Client: Which surface does my nanobody cover on its target, the zinc-finger domain-containing IS204/IS1001/IS1096/IS1165 transposase from Candidatus Competibacteraceae?

The target is MTENEVFEMILGIKEIQVDRVDWQDQSLHIHCSSIFEETLCPHCLKKRQVVNQTYERSFRDLPIAGKEVYVHLNQRQFYCPDCDRYFNESFSFVDPKRTMTRRYERYVYECCKASTIQKISAQEVNAH

The starting binder is QVQLQESGGGLVQPGGSLRLSCAASGLLSGLINASWYRQAPGKERELVATTSIIYDKTQYADSVKGRFTISRDNAKNTVSLQMNSLKPEDTAVYYCNLLLREGRRLTDYWGQGTQVTVSS

A model of the two together, with the target as the first chain:
Amino acid sequence: MTENEVFEMILGIKEIQVDRVDWQDQSLHIHCSSIFEETLCPHCLKKRQVVNQTYERSFRDLPIAGKEVYVHLNQRQFYCPDCDRYFNESFSFVDPKRTMTRRYERYVYECCKASTIQKISAQEVNAH
Amino acid sequence: QVQLQESGGGLVQPGGSLRLSCAASGLLSGLINASWYRQAPGKERELVATTSIIYDKTQYADSVKGRFTISRDNAKNTVSLQMNSLKPEDTAVYYCNLLLREGRRLTDYWGQGTQVTVSS
Repeated sequence: MTENEVFEMILGIKEIQVDRVDWQDQSLHIHCSSIFEETLCPHCLKKRQVVNQTYERSFRDLPIAGKEVYVHLNQRQFYCPDCDRYFNESFSFVDPKRTMTRRYERYVYECCKASTIQKISAQEVNAH
Repeated sequence: QVQLQESGGGLVQPGGSLRLSCAASGLLSGLINASWYRQAPGKERELVATTSIIYDKTQYADSVKGRFTISRDNAKNTVSLQMNSLKPEDTAVYYCNLLLREGRRLTDYWGQGTQVTVSS
């Protein structure tokens, strides 16, 4: 089992594959790509594969072994000729335009419920 | 390997109802989507309804919205399509489709199809 395959299992995100893992002192950078070659147009539900643009996205995820985790991928914008519209692919693990995964947002929320802002900041900074 | 078997097709008058069922055998641990497609003679196969496990989202073709309902029973490994207010335009062979992630590959599994005929 390769390092990339191990991190794919740890992330547990079904629509992505891990291409590279960069280890840094206090952070782990996991570079991913979508396994979907095609996506459905949200208006006409026909499969589309013509990519108009790509956008680099980075998302803060739950820490692993005390390291901050960042998931990196290129979000694709597709063109639907029948609808004459552009649409961005969706990801199950993050809401549109957010820079944190849903599970990391939940983690921060739960810490906030149980502690002060100072304690939340200290917990996040001291994650090992 | 996953194998799919559709049932519930038949001949029905306009305005009638049919319930299609798709029984799946095998492991569905990597299931991404469950869908129904249809194909009329001489036309491309088109998506009718899909339910995404990953996105927890159900989508319908505009031509069937409000008339068709896709549902899934995890315990029985079945996918169903309730079709109400049927029209002659709904006449087609209906196919069950499951999209699974197997390793780094996406695999479509298809049933054999079931004929739905709506005639006046």

Consultant: It covers the target's helical Glu8, the stretch from Lys14 to Val18, hydrophobic Ile35, Phe36, Leu40 and Leu45, and Ser90 to Ser92. Numbering is sequential along each chain, not an antibody scheme. All structures and binding effects here are predicted, not measured.

Client: The starting binder is our reference until something beats it. One variant changes threonine 50 to arginine and tyrosine 55 to asparagine in CDR2, and leucine 99 to histidine in CDR3. Tyr55 lies against target Ser90, Phe91 and Ser92, hydrogen-bonding to Ser90's backbone; the others graze Leu40 and Phe36. Does this favour binding?

Consultant: The prediction disfavours it. Arg50 meets target Leu40 and His99 meets Phe36, but Asn55 keeps only Ser92. Burying polar groups against hydrophobic ones may be costly.

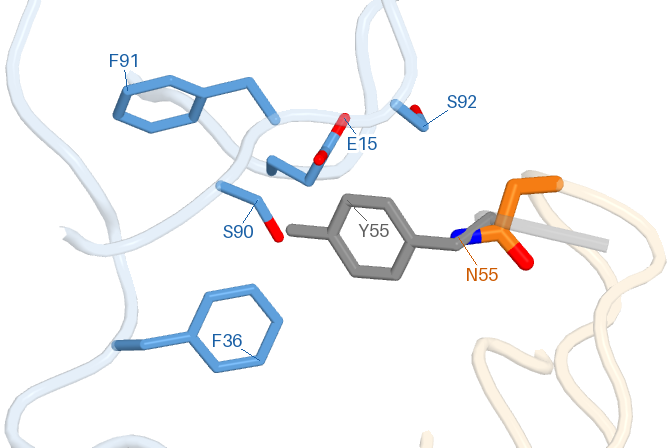
Tyrosine 55 to asparagine near target Ser90 to Ser92, with the old side chain gray, the new orange and target residues blue. The close-ups each come from a single predicted structure, whose polar contacts are dashed; only those that persist from model to model count as bonds in the text.

Client: From the same contacts, does changing tyrosine 55 to aspartate and leucine 99 to serine weaken or strengthen association?

Consultant: It is predicted to strengthen it, making this the reference. Asp55 touches only target Ser92, Ser99 has no lasting contact, and binder Leu106 leaves target Ile35. These losses don't explain the gain.

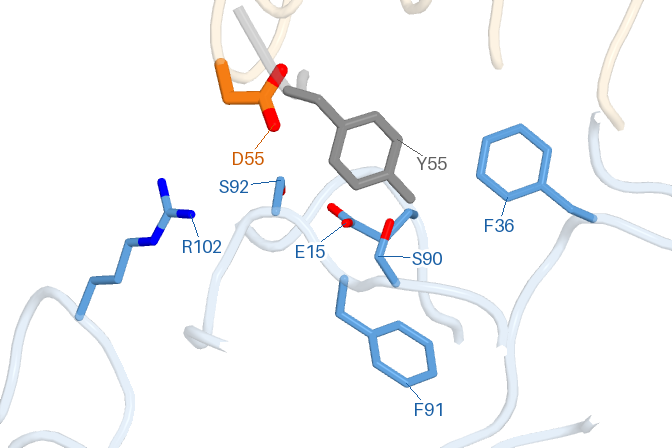
Tyrosine 55 to aspartate near target Ser92 and Arg102.

Client: In CDR2, Ile54 rests on target Lys14, Glu15 and Ser92, and Asp55 on Ser92. With isoleucine 54 to glutamate and aspartate 55 to tyrosine, is stronger binding predicted?

Consultant: No, it appears much weaker. The binder sits differently, with Glu54 grazing target Leu40 and Ser90, and Tyr55 bonding to Leu40's backbone beside Cys41, Pro42 and Leu45. The ring may draw the loop toward this hydrophobic site.

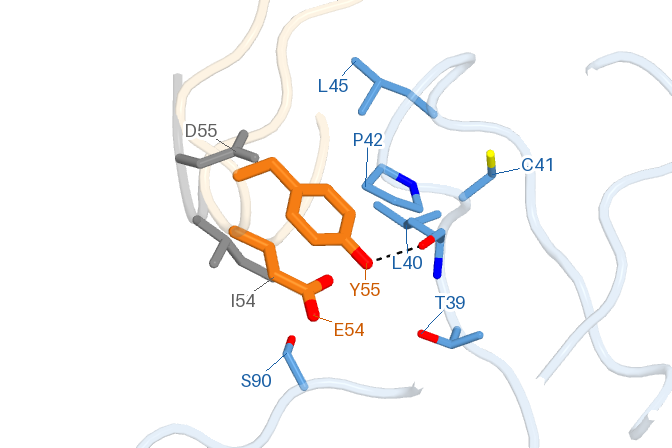
Isoleucine 54 to glutamate and aspartate 55 to tyrosine near target Leu40 and Pro42, with the old binder overlaid on the new pose.

Client: CDR1's Ile32 contacts target Lys14 and Phe36. CDR3's Arg104 forms a salt bridge with Glu8, lies on Gln17 and hydrogen-bonds to Val18's backbone. Do isoleucine 32 to serine and arginine 104 to glycine favour binding?

Consultant: They strongly disfavour it in the model, which finds no reliable placement. Probably a hydrophobic contact and a charged anchor are both lost.

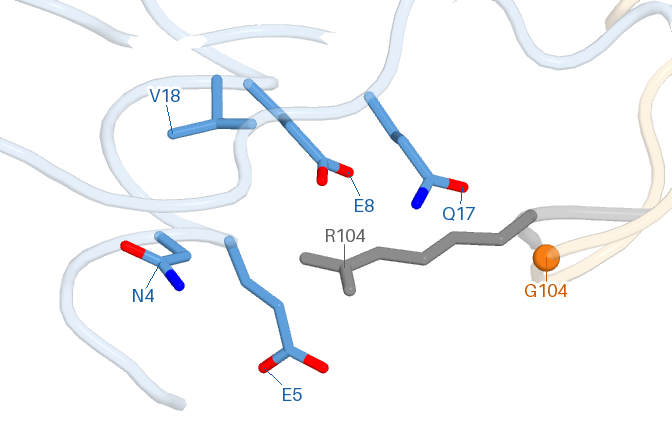
Arginine 104 to glycine, overlaid on the earlier pose near target Glu8 and Val18.

Client: What about serine 29 to tyrosine, aspartate 55 to tyrosine and lysine 57 to isoleucine? CDR1's Ser29 has no stable partner, Asp55 touches target Ser92, and CDR2's Lys57 brushes Ser90. Weaker or stronger?

Consultant: Much weaker, as modelled. Tyr55 meets target Ser90, while Tyr29 and Ile57 find no steady partner. The binder shifts, pulling its framework Leu47 off target Leu40 and Leu45 and its Ile54 off Lys14, which may explain the drop.

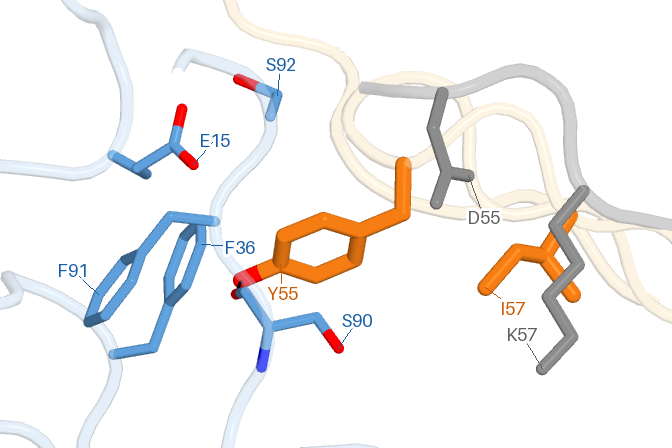
Aspartate 55 to tyrosine and lysine 57 to isoleucine near target Ser90, with the old binder overlaid on the new pose.

Client: Take isoleucine 32 to leucine, isoleucine 54 to leucine and aspartate 55 to tyrosine. The isoleucines share target Lys14, and Asp55 touches Ser92. Is binding predicted to be stronger?

Consultant: No, it appears far weaker. All three new residues gather on target Leu40 in another pose. Side-chain shape may matter, though Tyr55 could also drive the move.

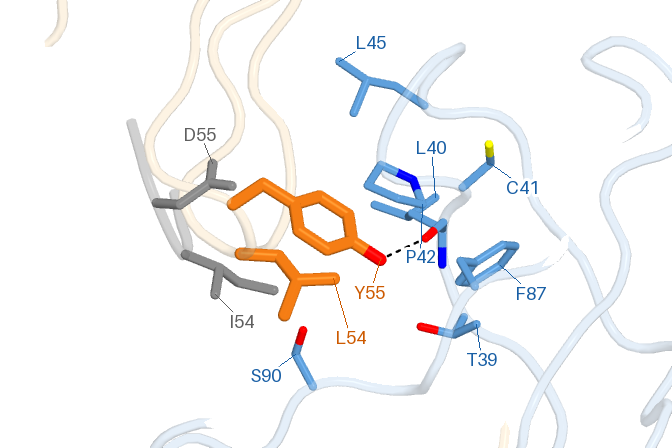
Isoleucine 54 to leucine and aspartate 55 to tyrosine near target Leu40 and Pro42, with the old binder overlaid on the new pose.

Client: In CDR3, Arg101 pairs with target Glu8, hydrogen-bonds to the Lys14 and Ile16 backbones and touches Ile35; Leu106 rests on Phe36. Do arginine 101 to alanine and leucine 106 to phenylalanine favour binding?

Consultant: They are predicted to disfavour it heavily. The binder shifts, Ala101 meets target Phe36, and Phe106 spreads across Phe36 and Glu38 to Leu40. That packing apparently cannot replace the arginine's polar network.

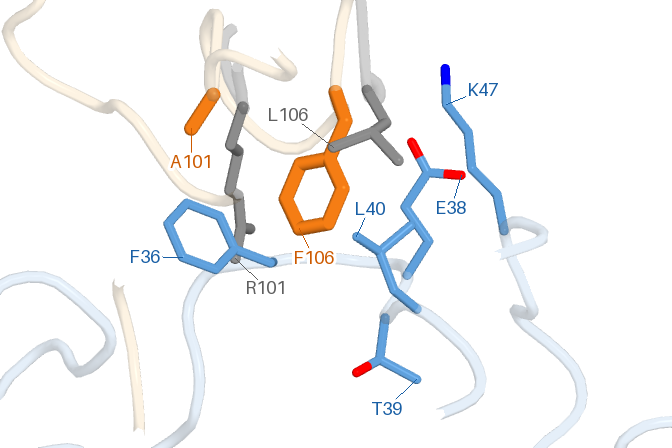
Arginine 101 to alanine and leucine 106 to phenylalanine near target Phe36 and Leu40, with the old binder overlaid on the new pose.

Client: Asp55 touches target Ser92, and CDR3's Asp108 skims Lys47. Do aspartate 55 to tyrosine and aspartate 108 to tryptophan weaken or strengthen association?

Consultant: They weaken it, by prediction. Tyr55 regains its starting contacts and Trp108 leans on target Lys47. Removing a negative charge near that lysine may hurt, but neither change is isolated.

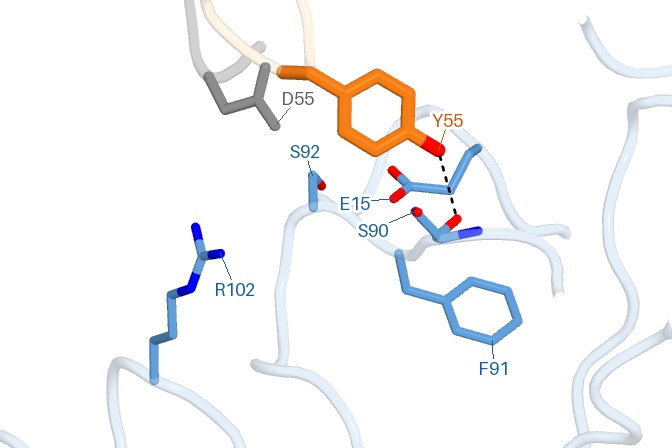
Aspartate 55 to tyrosine near target Ser90 to Ser92.

Client: CDR1's Leu31 grazes target Lys14, while Arg101 holds Glu8 and nearby backbone. With leucine 31 to aspartate and arginine 101 to isoleucine, is stronger binding predicted?

Consultant: No, it appears far weaker, with no dependable pose. Isoleucine's side chain offers neither charge nor hydrogen bonds, the likely problem.

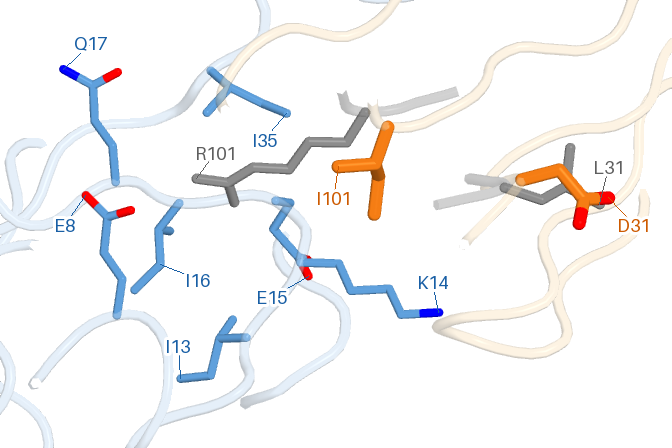
Leucine 31 to aspartate and arginine 101 to isoleucine, overlaid on the earlier pose near target Glu8 and Lys14.

Client: Do isoleucine 32 to glutamate and arginine 104 to isoleucine favour binding? The originals contact target Lys14 and Phe36, and Glu8, Gln17 and Val18, respectively.

Consultant: The model strongly disfavours them and cannot place the binder confidently. Both look mismatched, with charge facing an aromatic ring and hydrocarbon facing an acid.

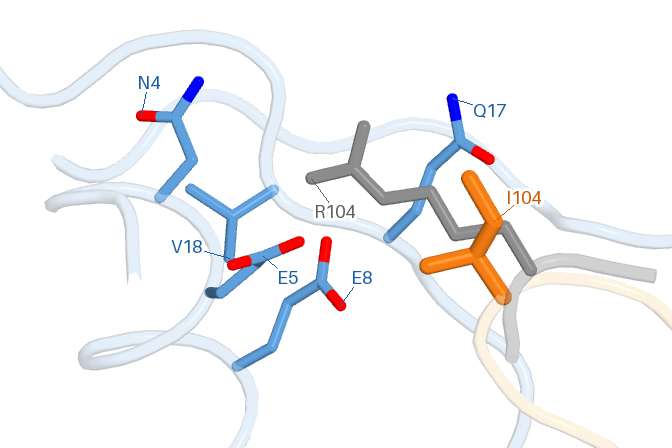
Arginine 104 to isoleucine, overlaid on the earlier pose near target Glu8 and Gln17.

Client: Ile32 and Leu106 share target Phe36. Do isoleucine 32 to arginine and leucine 106 to phenylalanine weaken or strengthen association?

Consultant: They greatly weaken it in the prediction, leaving the pose uncertain. Arginine may repel target Lys14, and both replacements may crowd Phe36.

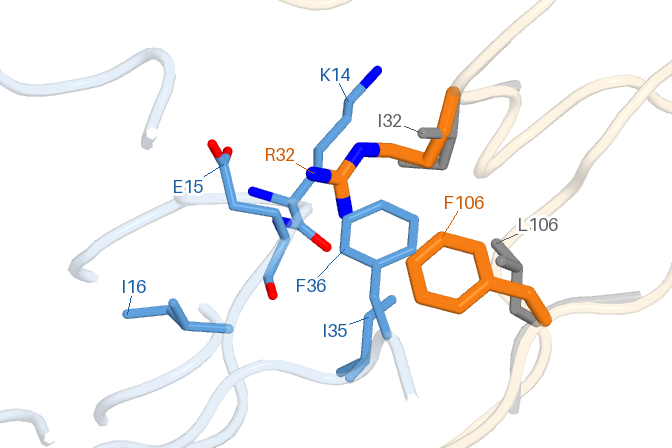
Isoleucine 32 to arginine and leucine 106 to phenylalanine, overlaid on the earlier pose near target Lys14 and Phe36.

Client: Consider leucine 31 to isoleucine, at the edge of target Lys14, with leucine 106 to valine, on Phe36. Is stronger binding predicted?

Consultant: No, it appears comparable, so the reference stays. Ile31 still grazes target Lys14, Val106 touches Ile35 and Phe36, and binder Ile32 loses Lys14. Similar chemistry seems tolerated here.

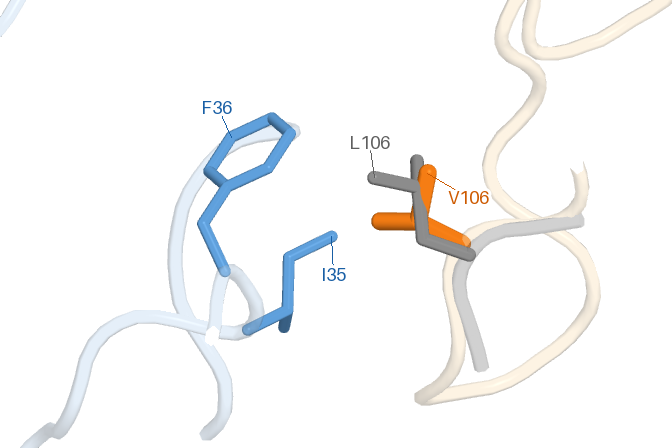
Leucine 106 to valine beside target Ile35 and Phe36.

Client: Do leucine 31 to phenylalanine and arginine 104 to serine favour binding? Leu31 brushes target Lys14; Arg104 holds Glu8, Gln17 and Val18.

Consultant: They markedly disfavour predicted binding. Phe31 has no lasting partner, and Ser104 only skims target Gln17 and Ile35. Serine, short and uncharged, presumably cannot replace the salt bridge.

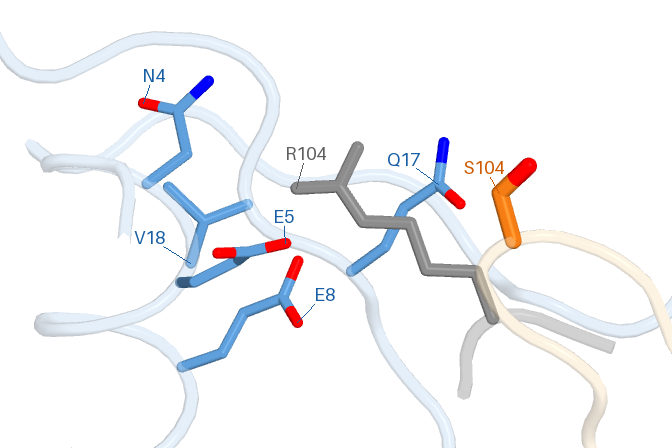
Arginine 104 to serine near target Glu8, Gln17 and Val18.

Client: Ile54 contacts target Lys14, Glu15 and Ser92, and Leu106 contacts Phe36. Do isoleucine 54 to glutamate and leucine 106 to alanine weaken or strengthen association?

Consultant: They strengthen it in the model, giving a new reference. Glu54 keeps target Ser92, Ala106 keeps Phe36, and binder Arg101 now also packs against Lys14. Less bulk may let CDR3 settle, although glutamate could contribute too.

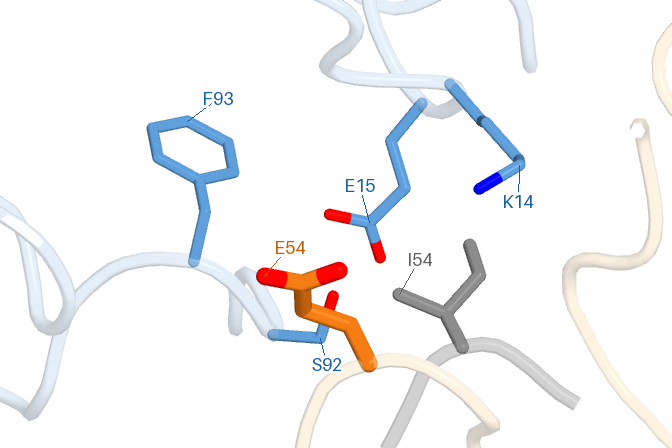
Isoleucine 54 to glutamate near target Lys14, Glu15 and Ser92.

Client: In CDR2, Ser52 grazes target Ser92 and Glu54 rests on it. With serine 52 to lysine and glutamate 54 to glutamine, is stronger binding predicted?

Consultant: No, it appears comparable, and the reference stands. Lys52 pairs with target Glu15 and hydrogen-bonds to Ser90, Gln54 bonds to Ser92, and binder Asp55 pairs with target Arg102. The cost of displacing water may cancel these gains.

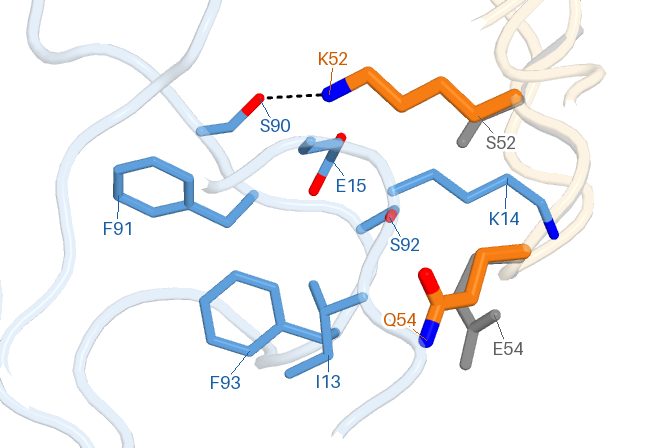
Serine 52 to lysine and glutamate 54 to glutamine near target Glu15, Ser90 and Ser92.

Client: Lys57 now forms a salt bridge with target Asp95, close to positively charged Arg102, while Asp108 skims Lys47. Do lysine 57 to tyrosine and aspartate 108 to asparagine favour binding?

Consultant: The prediction strongly disfavours them. Tyr57 lies on target Arg102 and Asn108 loses contact. Binder Leu47 also leaves target Leu40, and binder Arg104 loses its bond to Val18, suggesting wider loosening.

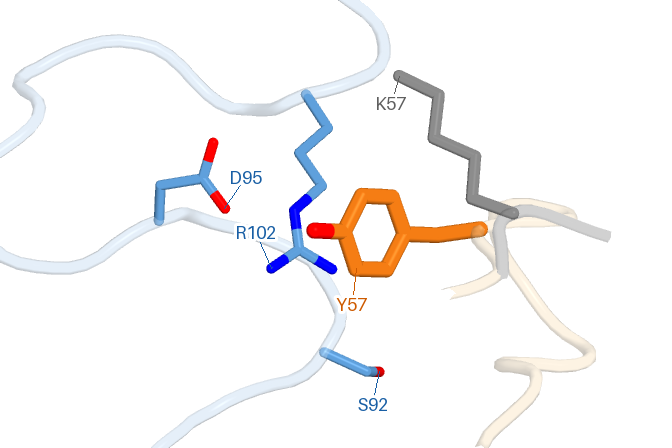
Lysine 57 to tyrosine near target Asp95 and Arg102, with the old binder overlaid on the new pose.

Client: Asp55 touches target Ser92 and Arg102, and Ala106 touches Phe36. Do aspartate 55 to serine and alanine 106 to isoleucine weaken or strengthen association?

Consultant: They sharply weaken it, as computed. In a different pose, Ser55 has no steady partner and Ile106 moves to target Glu38, Thr39, Leu40 and Lys47. Added bulk may displace CDR3, or CDR2 may lose its hold.

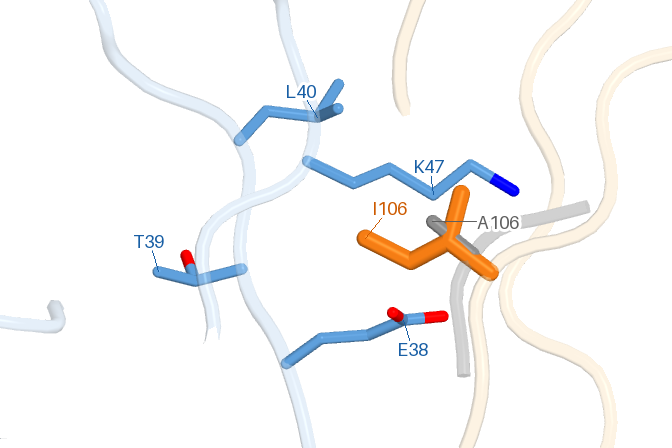
Alanine 106 to isoleucine near target Glu38 and Lys47, with the old binder overlaid on the new pose.

Client: Take serine 52 to threonine, aspartate 55 to tyrosine and lysine 57 to isoleucine. Ser52 and Asp55 adjoin target Ser92, Asp55 also touches Arg102, and Lys57 pairs with Asp95. Is stronger binding predicted?

Consultant: Yes, it appears stronger and becomes the reference. All three pack around target Ser92 as binder Glu54 leaves it, and Tyr55 also reaches Phe93 and Arg102. Closer packing and less charge repulsion may outweigh the lost salt bridge. Tyr55 and Ile57 fared badly together earlier, so context seems to matter.

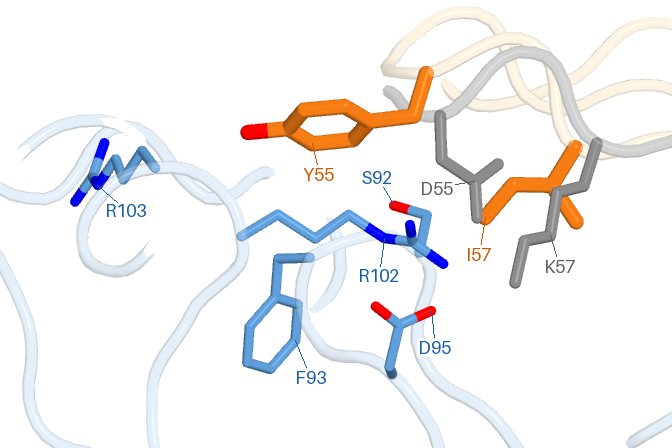
Aspartate 55 to tyrosine and lysine 57 to isoleucine near target Ser92, Phe93 and Arg102.

Client: Which design is best overall?

Consultant: That one, with a confidently modelled interface and far better predicted binding than the start. It carries Thr52, Glu54, Ile57, Ser99 and Ala106, with Tyr55 restored.

Its sequence is QVQLQESGGGLVQPGGSLRLSCAASGLLSGLINASWYRQAPGKERELVATTTIEYDITQYADSVKGRFTISRDNAKNTVSLQMNSLKPEDTAVYYCNLSLREGRRATDYWGQGTQVTVSS

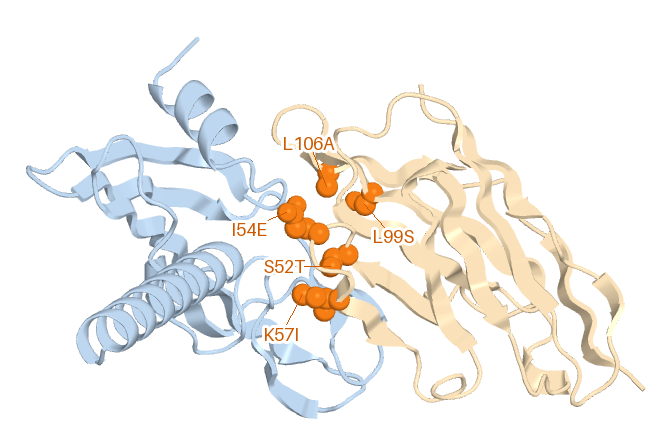
The final complex, with the target pale blue, the binder pale orange and side chains differing from the start as orange spheres.

Client: What does this target want from a binder?

Consultant: The predictions favour arginines at binder positions 101 and 104, pairing with target Glu8 and hydrogen-bonding to the backbone at Lys14, Ile16 and Val18. They favour Ile32 and a small hydrophobic residue at 106 against target Phe36, framework Leu47 against Leu40 and Leu45, and Asp108 opposite Lys47. Around target Ser92, they favour binder Thr52, Tyr55 and Ile57 together, in the final context.

They argue against replacing either arginine or Ile32, putting phenylalanine at 106, or accepting new contacts that shift the pose. Since the changes came in groups, each single-residue preference remains an inference.